The target is a STAS domain-containing protein from an unclassified Glaciecola, possibly just one domain of it: MDLSITFTPDAVLLSGVLNNQTIQRDLFVSHKRELALLNTLKIDLQGLTNIDSAGLAWLLNLFRDARTAKKTLAWDHIPDKLLQLARLSSAESFFITSQP

The starting binder is a nanobody (VHH): EVQLVESGGGLVQAGESLRLSCAASGSISSIELMGWYRQPPGKQREGVAAILDDGTPLYAESVKGRFAISKANAKNTVYLQMNSLRPEDTAVYYCKVRDNGRHYWGQGTQVTVSS

Co-folded model of the target and the binder:
Amino acid sequence: MDLSITFTPDAVLLSGVLNNQTIQRDLFVSHKRELALLNTLKIDLQGLTNIDSAGLAWLLNLFRDARTAKKTLAWDHIPDKLLQLARLSSAESFFITSQP
Amino acid sequence: EVQLVESGGGLVQAGESLRLSCAASGSISSIELMGWYRQPPGKQREGVAAILDDGTPLYAESVKGRFAISKANAKNTVYLQMNSLRPEDTAVYYCKVRDNGRHYWGQGTQVTVSS
């Protein structure tokens, strides 16, 4: 099971499995160039088929890095499993009140 | 200051093709990205396709497989080949260029796709 990361002009599409086996590096490390050129990050999660707590941490790091880089980040198509994991970590607000 | 000149819009029937062009001129430093955004009637402007300085294309999912972006570096020109057009593609299409960290927009060209 793999993770696929695809960039559009105004979005990042995540597909497949987001867990400790598929994550290699933070997005701002592995895709620094693409992220530098985009002003707004819409993270589309529709294609995710599985996520664990490492996947949640990866997404929270992405949110932190986007704020540090002064980029607006918004989530799209948030899976129920992700919200469940976020509630257990008191991080649900990062996903429910996403920026426009 | 960078100026953008768009061309190629028009009225077509569903299933037909159009090709948009955008030429950048003026005080060009280092073009990092060229692309196309569109504003459908009554909706927010949305990204359609972009091409990075290394030639990497980016596409919105709604146009992937139907639209192709390309550039002619010697002319500082970006093209958008739009195939299999649908009424939902109707919009004003704007060229966008990022040069030395600054964003420039064209005036827009109307694309209308009738069913």

The site spans target strand residues T6, F7, T8 and L13, loop residues P9, D10 and N39, and helical residues R33, E34, A36 and L37. The nanobody meets it through CDR2, CDR3 and the framework, where G47 forms a backbone hydrogen bond with target D10 and E61 rests against target L13.

All structures and outcomes here are computed predictions, not binding measurements. Numbering is sequential along each chain rather than following an antibody scheme, and residues are the binder's unless marked as the target's. Each candidate is built on and compared with the reference, the best design so far.

What happens with L33V in CDR1 and D53L in CDR2? L33 only grazes target L37, while D53 forms a salt bridge with target R33.

Result: The pair is predicted to be severely damaging, and no reliable complex emerges. Leucine cannot pair with arginine's charge, a likely cause, though the changes are not separated.

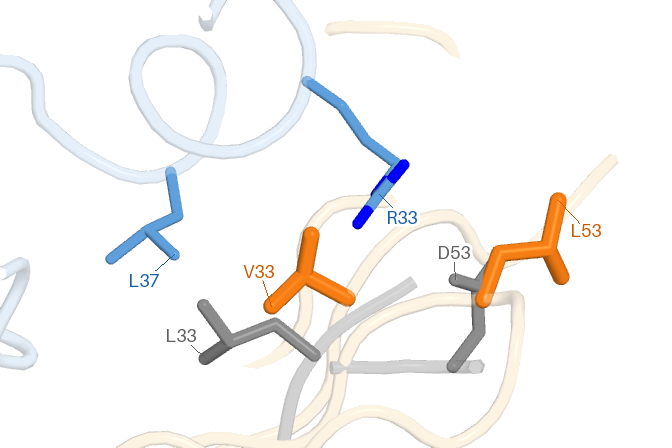
L33V and D53L near target R33 and L37, with old side chains gray, new ones orange and target residues blue. Here and below, any dashes link polar atoms that lie close in one sampled model; the text follows the consensus of the predictions, so the two can differ.

How do L52I and D54T, both in CDR2, fare? L52 lies against target L37, and D54 just brushes target R33.

Result: Together they are predicted to be advantageous, and this candidate becomes the reference. I52 touches target E34 as well as L37, and T54 settles against target R33. R98 gains a hydrogen bond to the target L37 backbone, while A50 loosens from target P9. The β-branched side chains may fit the helix more closely, but neither earns the credit alone.

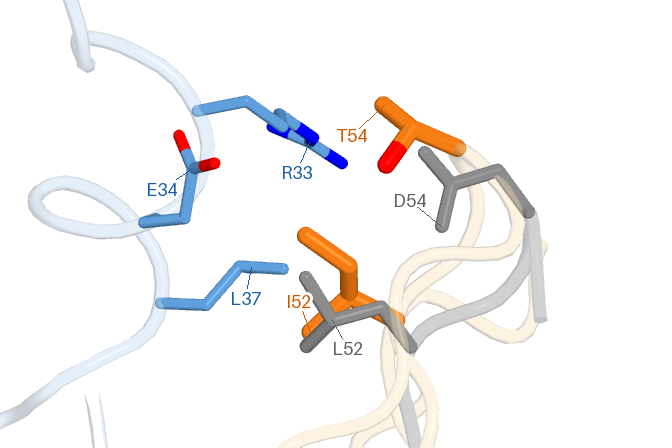
L52I and D54T beside target R33, E34 and L37.

What about E32D and L33P in CDR1, with A50S in CDR2? E32 rests on target L37, which L33 skims, and A50 has faint contact with target P9.

Result: Severe damage is predicted, with no dependable binding arrangement. Proline could distort CDR1, or the shorter acid could fall short of the helix.

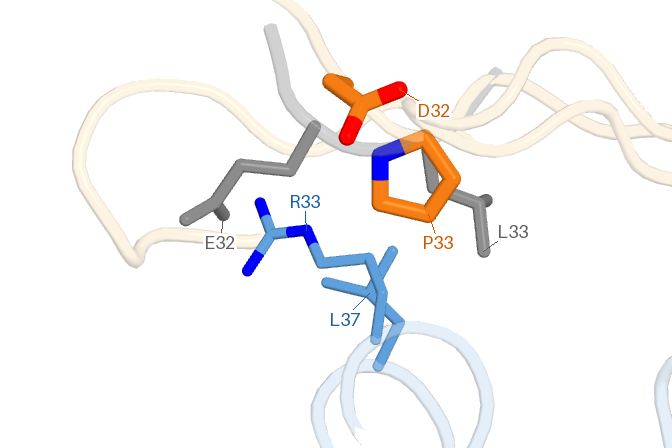
E32D and L33P overlaid on the reference pose, near target R33 and L37.

What does D53Y do, putting an aromatic ring in place of the acid paired with target R33?

Result: It is predicted to be damaging. Y53 lies against target R33 without a salt bridge. Framework Y37 and A50 gain contact with target P9, but E32 leaves target L37, T54 leaves target R33, and R98 loses its hydrogen bond. The gains apparently cannot offset a weaker hold on the helix.

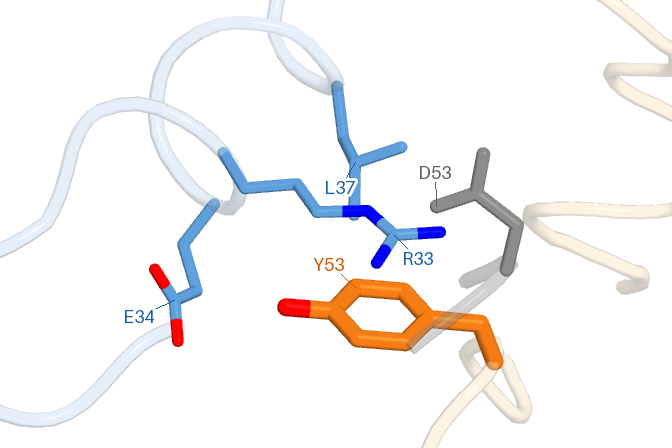
D53Y with target R33, E34 and L37.

What follows from A50D and L58Y in CDR2? A50 sits at the edge of target P9, while L58 covers target F7, T8 and P9.

Result: These changes are predicted to be very damaging, leaving the binder's placement uncertain. A charge beside proline's nonpolar ring may be costly, and tyrosine may crowd the strand.

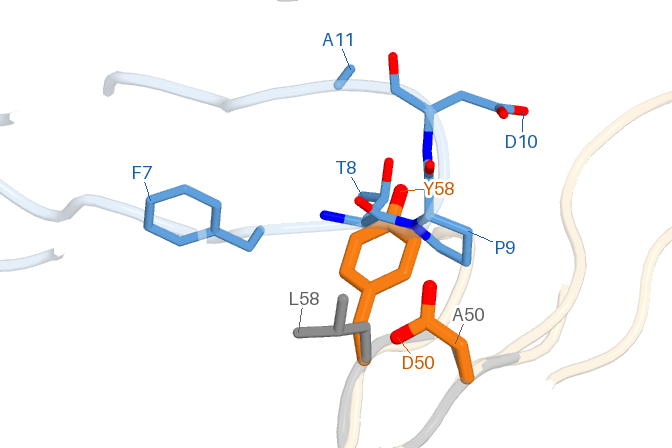
L58Y and A50D overlaid on the reference pose, near target F7, T8, P9, D10 and A11.

Where do P57K and L58M in CDR2, plus H103N in CDR3, lead? P57 has no lasting target contact, L58 spans target F7 to P9, and H103 hydrogen-bonds to target N39.

Result: The combination is predicted to be advantageous and becomes the reference. M58 keeps the leucine's contacts and also reaches target E34. K57 stays clear of the target, N103 only brushes target N39, and R98 loses its backbone hydrogen bond. Methionine's flexible reach from strand to helix is a plausible benefit, though it is not tested alone.

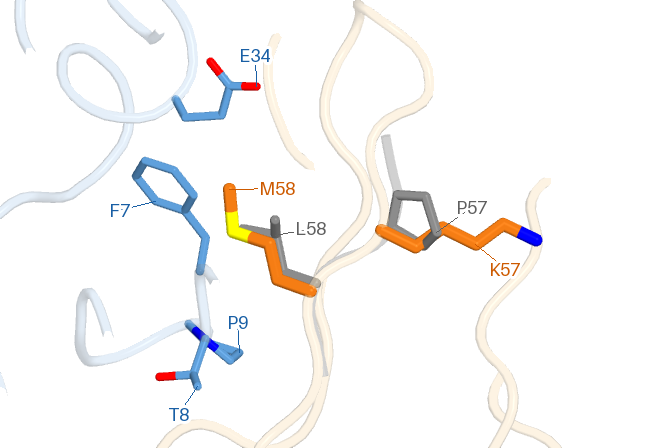
L58M and P57K with target F7, T8, P9 and E34.

How does the design respond to S30N and L33K in CDR1, together with M58L? S30 has no persistent contact, L33 grazes target L37, and M58 touches target F7, T8, P9 and E34.

Result: The prediction is that this set is damaging. N30 remains away from the target, and K33 hydrogen-bonds to the backbone of target P9 and L37, but L58 misses target E34. That lost reach, or the cost of burying lysine, may outweigh the new bonds.

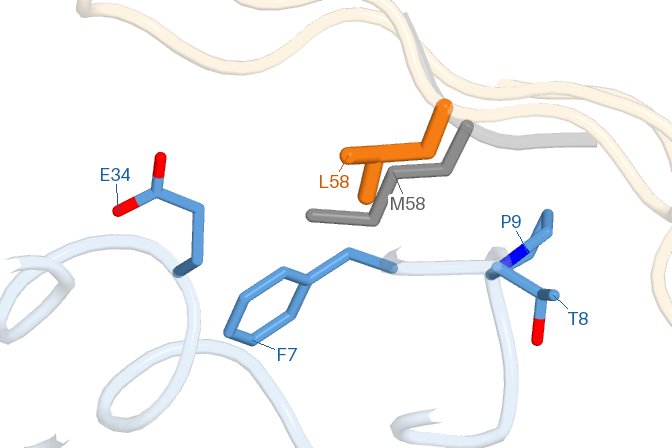
M58L beside target F7, T8, P9 and E34.

What is the effect of E32L alone? In the current reference, E32 forms a salt bridge with target R33 and leans on target L37.

Result: This single change is predicted to be severely damaging. L32 still meets target L37, but the salt bridge is gone. I52 also parts from target E34, T54 from target R33 and R98 from target L37. The acid therefore seems to help seat the whole binder on the helix.

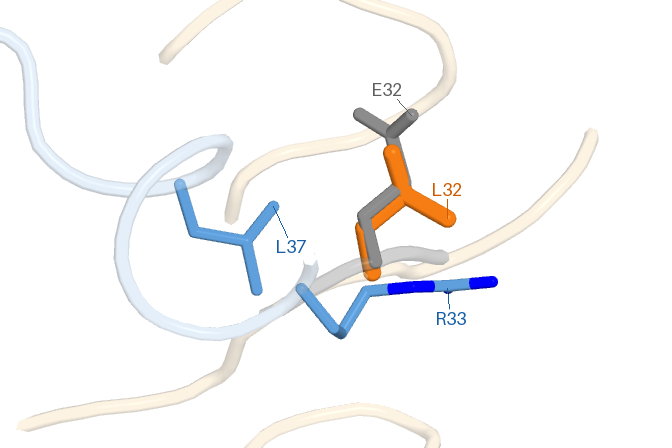
E32L near target R33 and L37.

What comes of combining L33G with D53F? L33 has marginal contact with target L37, and D53 pairs with the charge of target R33.

Result: Heavy damage is predicted. G33 remains marginal, F53 lies along target R33, and E32 slips off target L37. Losing the charge pair is a likely cause, and glycine may also loosen CDR1.

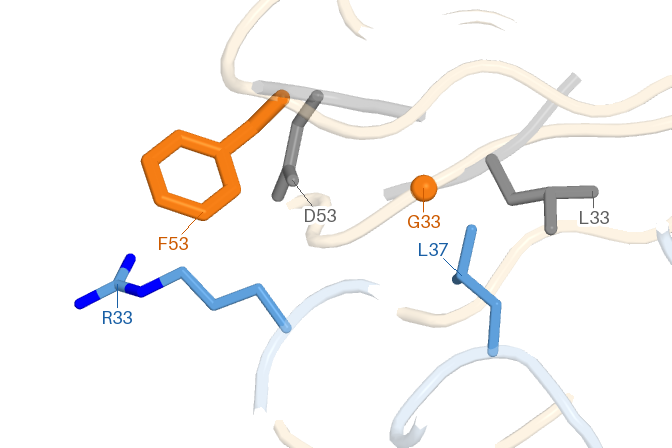
D53F and L33G with target R33 and L37.

And D53F by itself, replacing the salt-bridging partner of target R33 while L33 stays?

Result: It too is predicted to be severely damaging, so the glycine is not needed for a large loss. F53 touches target R33 and L33 closes on target L37, but E32, I52 and T54 each lose contact with the helix. A ring against arginine appears a poor substitute for an opposite charge.

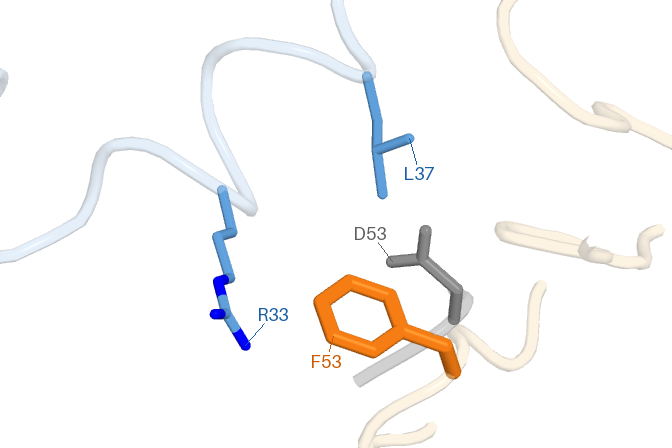
D53F near target R33 and L37.

How do L33N, M58L and the CDR3 change K96L work together? L33 and K96 lightly touch target L37 and N39, respectively, while M58 stretches from target F7, T8 and P9 to E34.

Result: The trio is predicted to be strongly damaging, and the complex cannot be placed reliably. Earlier references hold their position with L58, which suggests that N33 or L96 contributes, but their slight original contacts do not explain how.

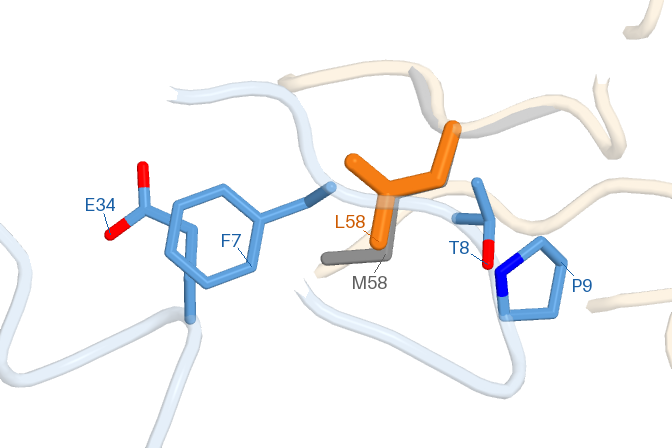
M58L overlaid on the reference pose, near target F7, T8, P9 and E34.

What about D53E, which lengthens the acid paired with target R33 by one carbon?

Result: Even this conservative change is predicted to be damaging. E53 keeps the salt bridge and lies against target R33, and L33 gains contact with target L37, but T54 loses its hold on the arginine. Length seems to matter as well as charge, perhaps because glutamate displaces its neighbor.

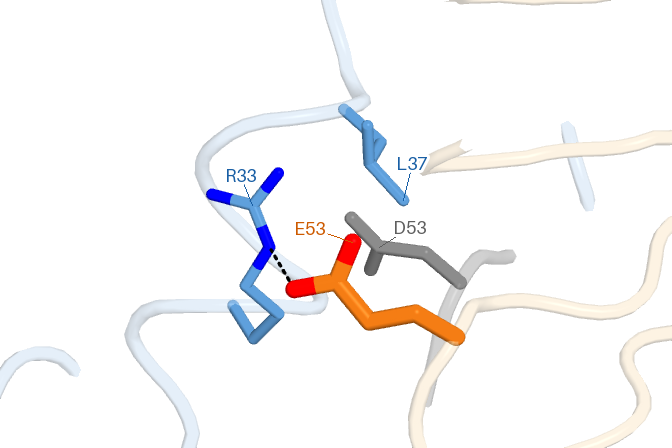
D53E beside target R33 and L37.

What happens when D53G removes that side chain, the partner of target R33, altogether?

Result: The change is predicted to be severely damaging. G53 makes no sustained contact, and L33 takes over from E32 against target L37. Since glycine adds no bulk, crowding alone is unlikely to explain the losses at this position. The aspartate itself appears to be needed.

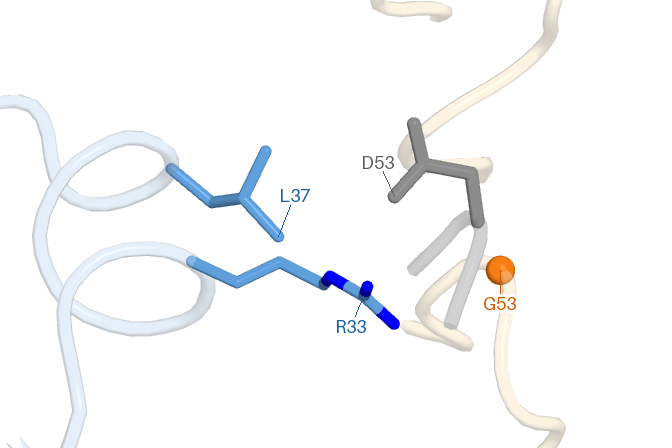
D53G with target R33 and L37.

How do T54G in CDR2 and R98D in CDR3 turn out? T54 rests against target R33, and R98 against target L37.

Result: The pair is predicted to be highly damaging, with no trustworthy model of the complex. Glycine removes a contact surface, and aspartate puts a short, charged group where arginine's long chain meets leucine. Either could be responsible.

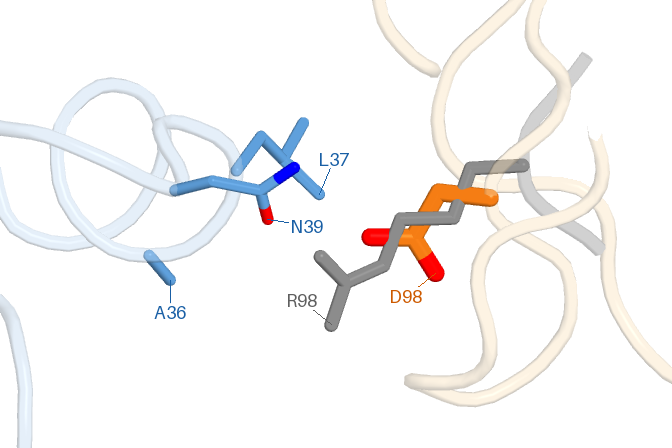
R98D near target A36, L37 and N39.

What does A50L do? In this reference, the small methyl group of A50 sits against target P9.

Result: Leucine is predicted to be advantageous, and the candidate becomes the reference. L50 touches the same proline, with no contacts gained or lost elsewhere. The larger nonpolar side chain probably fills the space beside the ring more completely.

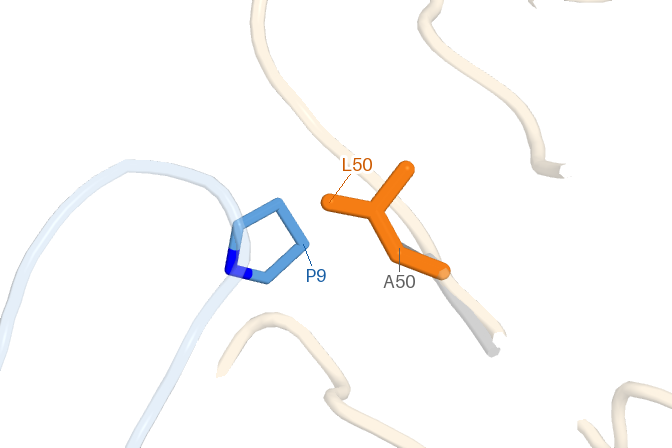
A50L beside target P9.

What follows from E32F with M58S? E32 engages target R33 by charge and also touches target L37, while M58 covers target F7, T8, P9 and E34.

Result: The predicted effect is severely damaging, and no convincing bound position is found. Phenylalanine cannot form the salt bridge, and serine is probably too small to span strand and helix.

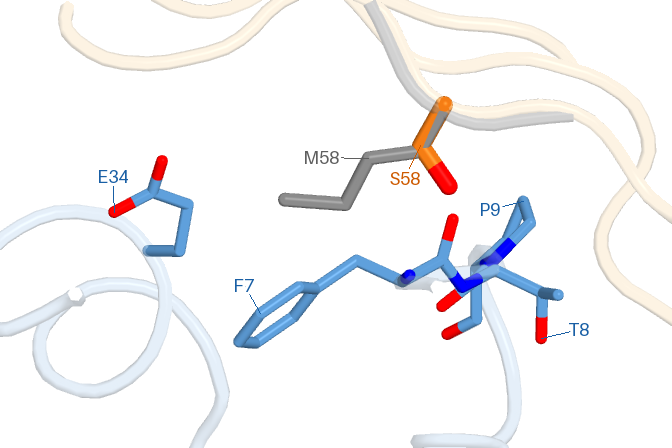
M58S overlaid on the reference pose, near target F7, T8, P9 and E34.

How does E32W fare alongside Y59L in CDR2? E32 meets target R33 and L37, whereas Y59 only skirts target F7, T8 and P9.

Result: These changes are predicted to be very damaging. W32 touches both of the glutamate's partners but forms no salt bridge, and L59 stays peripheral. As with E32L, the missing charge is a likely cause, although Y59L may contribute.

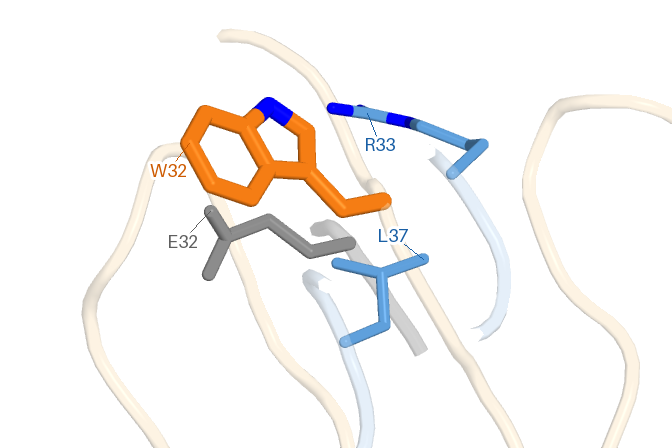
E32W with target R33 and L37.

What if E32D, L50T and D53E come together? E32 and D53 both form salt bridges with target R33, E32 also touches target L37, and L50 lies against target P9.

Result: Severe damage is predicted, although the salt bridges survive. D32 still touches target L37, now joined by L33, and T50 still meets target P9. E53 lies against target R33 while T54 leaves it, as with D53E alone. Altered acid lengths and a smaller, more polar residue at 50 may together spoil the fit.

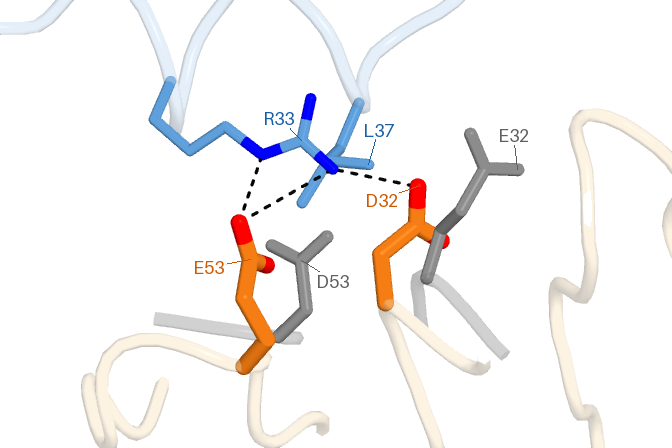
E32D and D53E near target R33 and L37.

What is the effect of T56W in CDR2 with R98K? T56 just reaches target E34, and R98 leans on target L37.

Result: This candidate is predicted to be damaging. W56 contacts target F7 and E34, while K98 hydrogen-bonds to target N39 and the target L37 backbone. However, T54 loses target R33 and M58 loses target E34. Tryptophan may crowd its neighbors, or lysine may replace useful nonpolar contact with less valuable polar bonds.

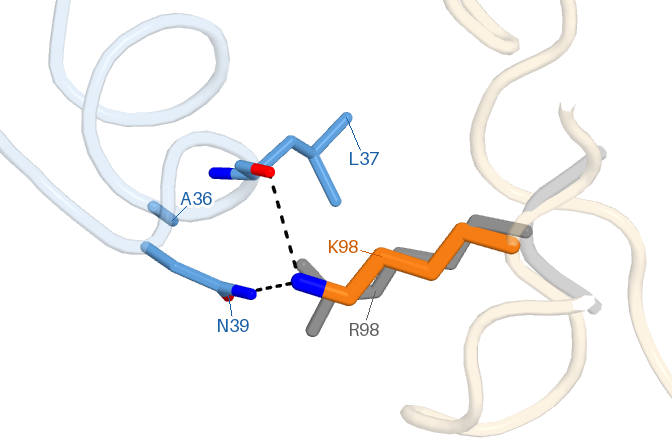
R98K beside target A36, L37 and N39.

The best design overall carries A50L, L52I, D54T, P57K, L58M and H103N. It is predicted to be greatly improved over the start, with a confidently modelled interface: EVQLVESGGGLVQAGESLRLSCAASGSISSIELMGWYRQPPGKQREGVALIIDTGTKMYAESVKGRFAISKANAKNTVYLQMNSLRPEDTAVYYCKVRDNGRNYWGQGTQVTVSS

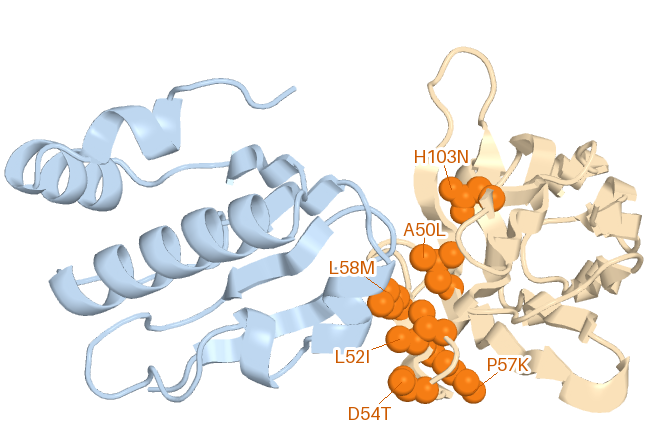
The final complex, with the target pale blue, the binder pale orange and side chains that differ from the start as orange spheres.

Against this target, the predictions favor acids on both sides of the binder's contact with target R33: glutamate at 32 and aspartate at 53, supported by threonine at 54. Around them, they favor close nonpolar contact, with L50 against target P9, I52 against target E34 and L37, and the flexible M58 linking target F7, T8 and P9 to E34. R98 rests its long side chain on target L37, and framework G47 and E61 keep their contacts with target D10 and L13. The evidence is firmest at 32, 50 and 53, where single changes isolate the effect.

The predictions argue against neutral residues at 32 or 53, and against even a longer acid at 53. Polar residues at 50, shorter ones at 58 and replacements at 33 or 98 also accompany predicted losses, though always alongside other changes. Extra hydrogen bonds or aromatic contacts are no guarantee of improvement, especially when they come at the expense of the fit around target R33, E34 and L37.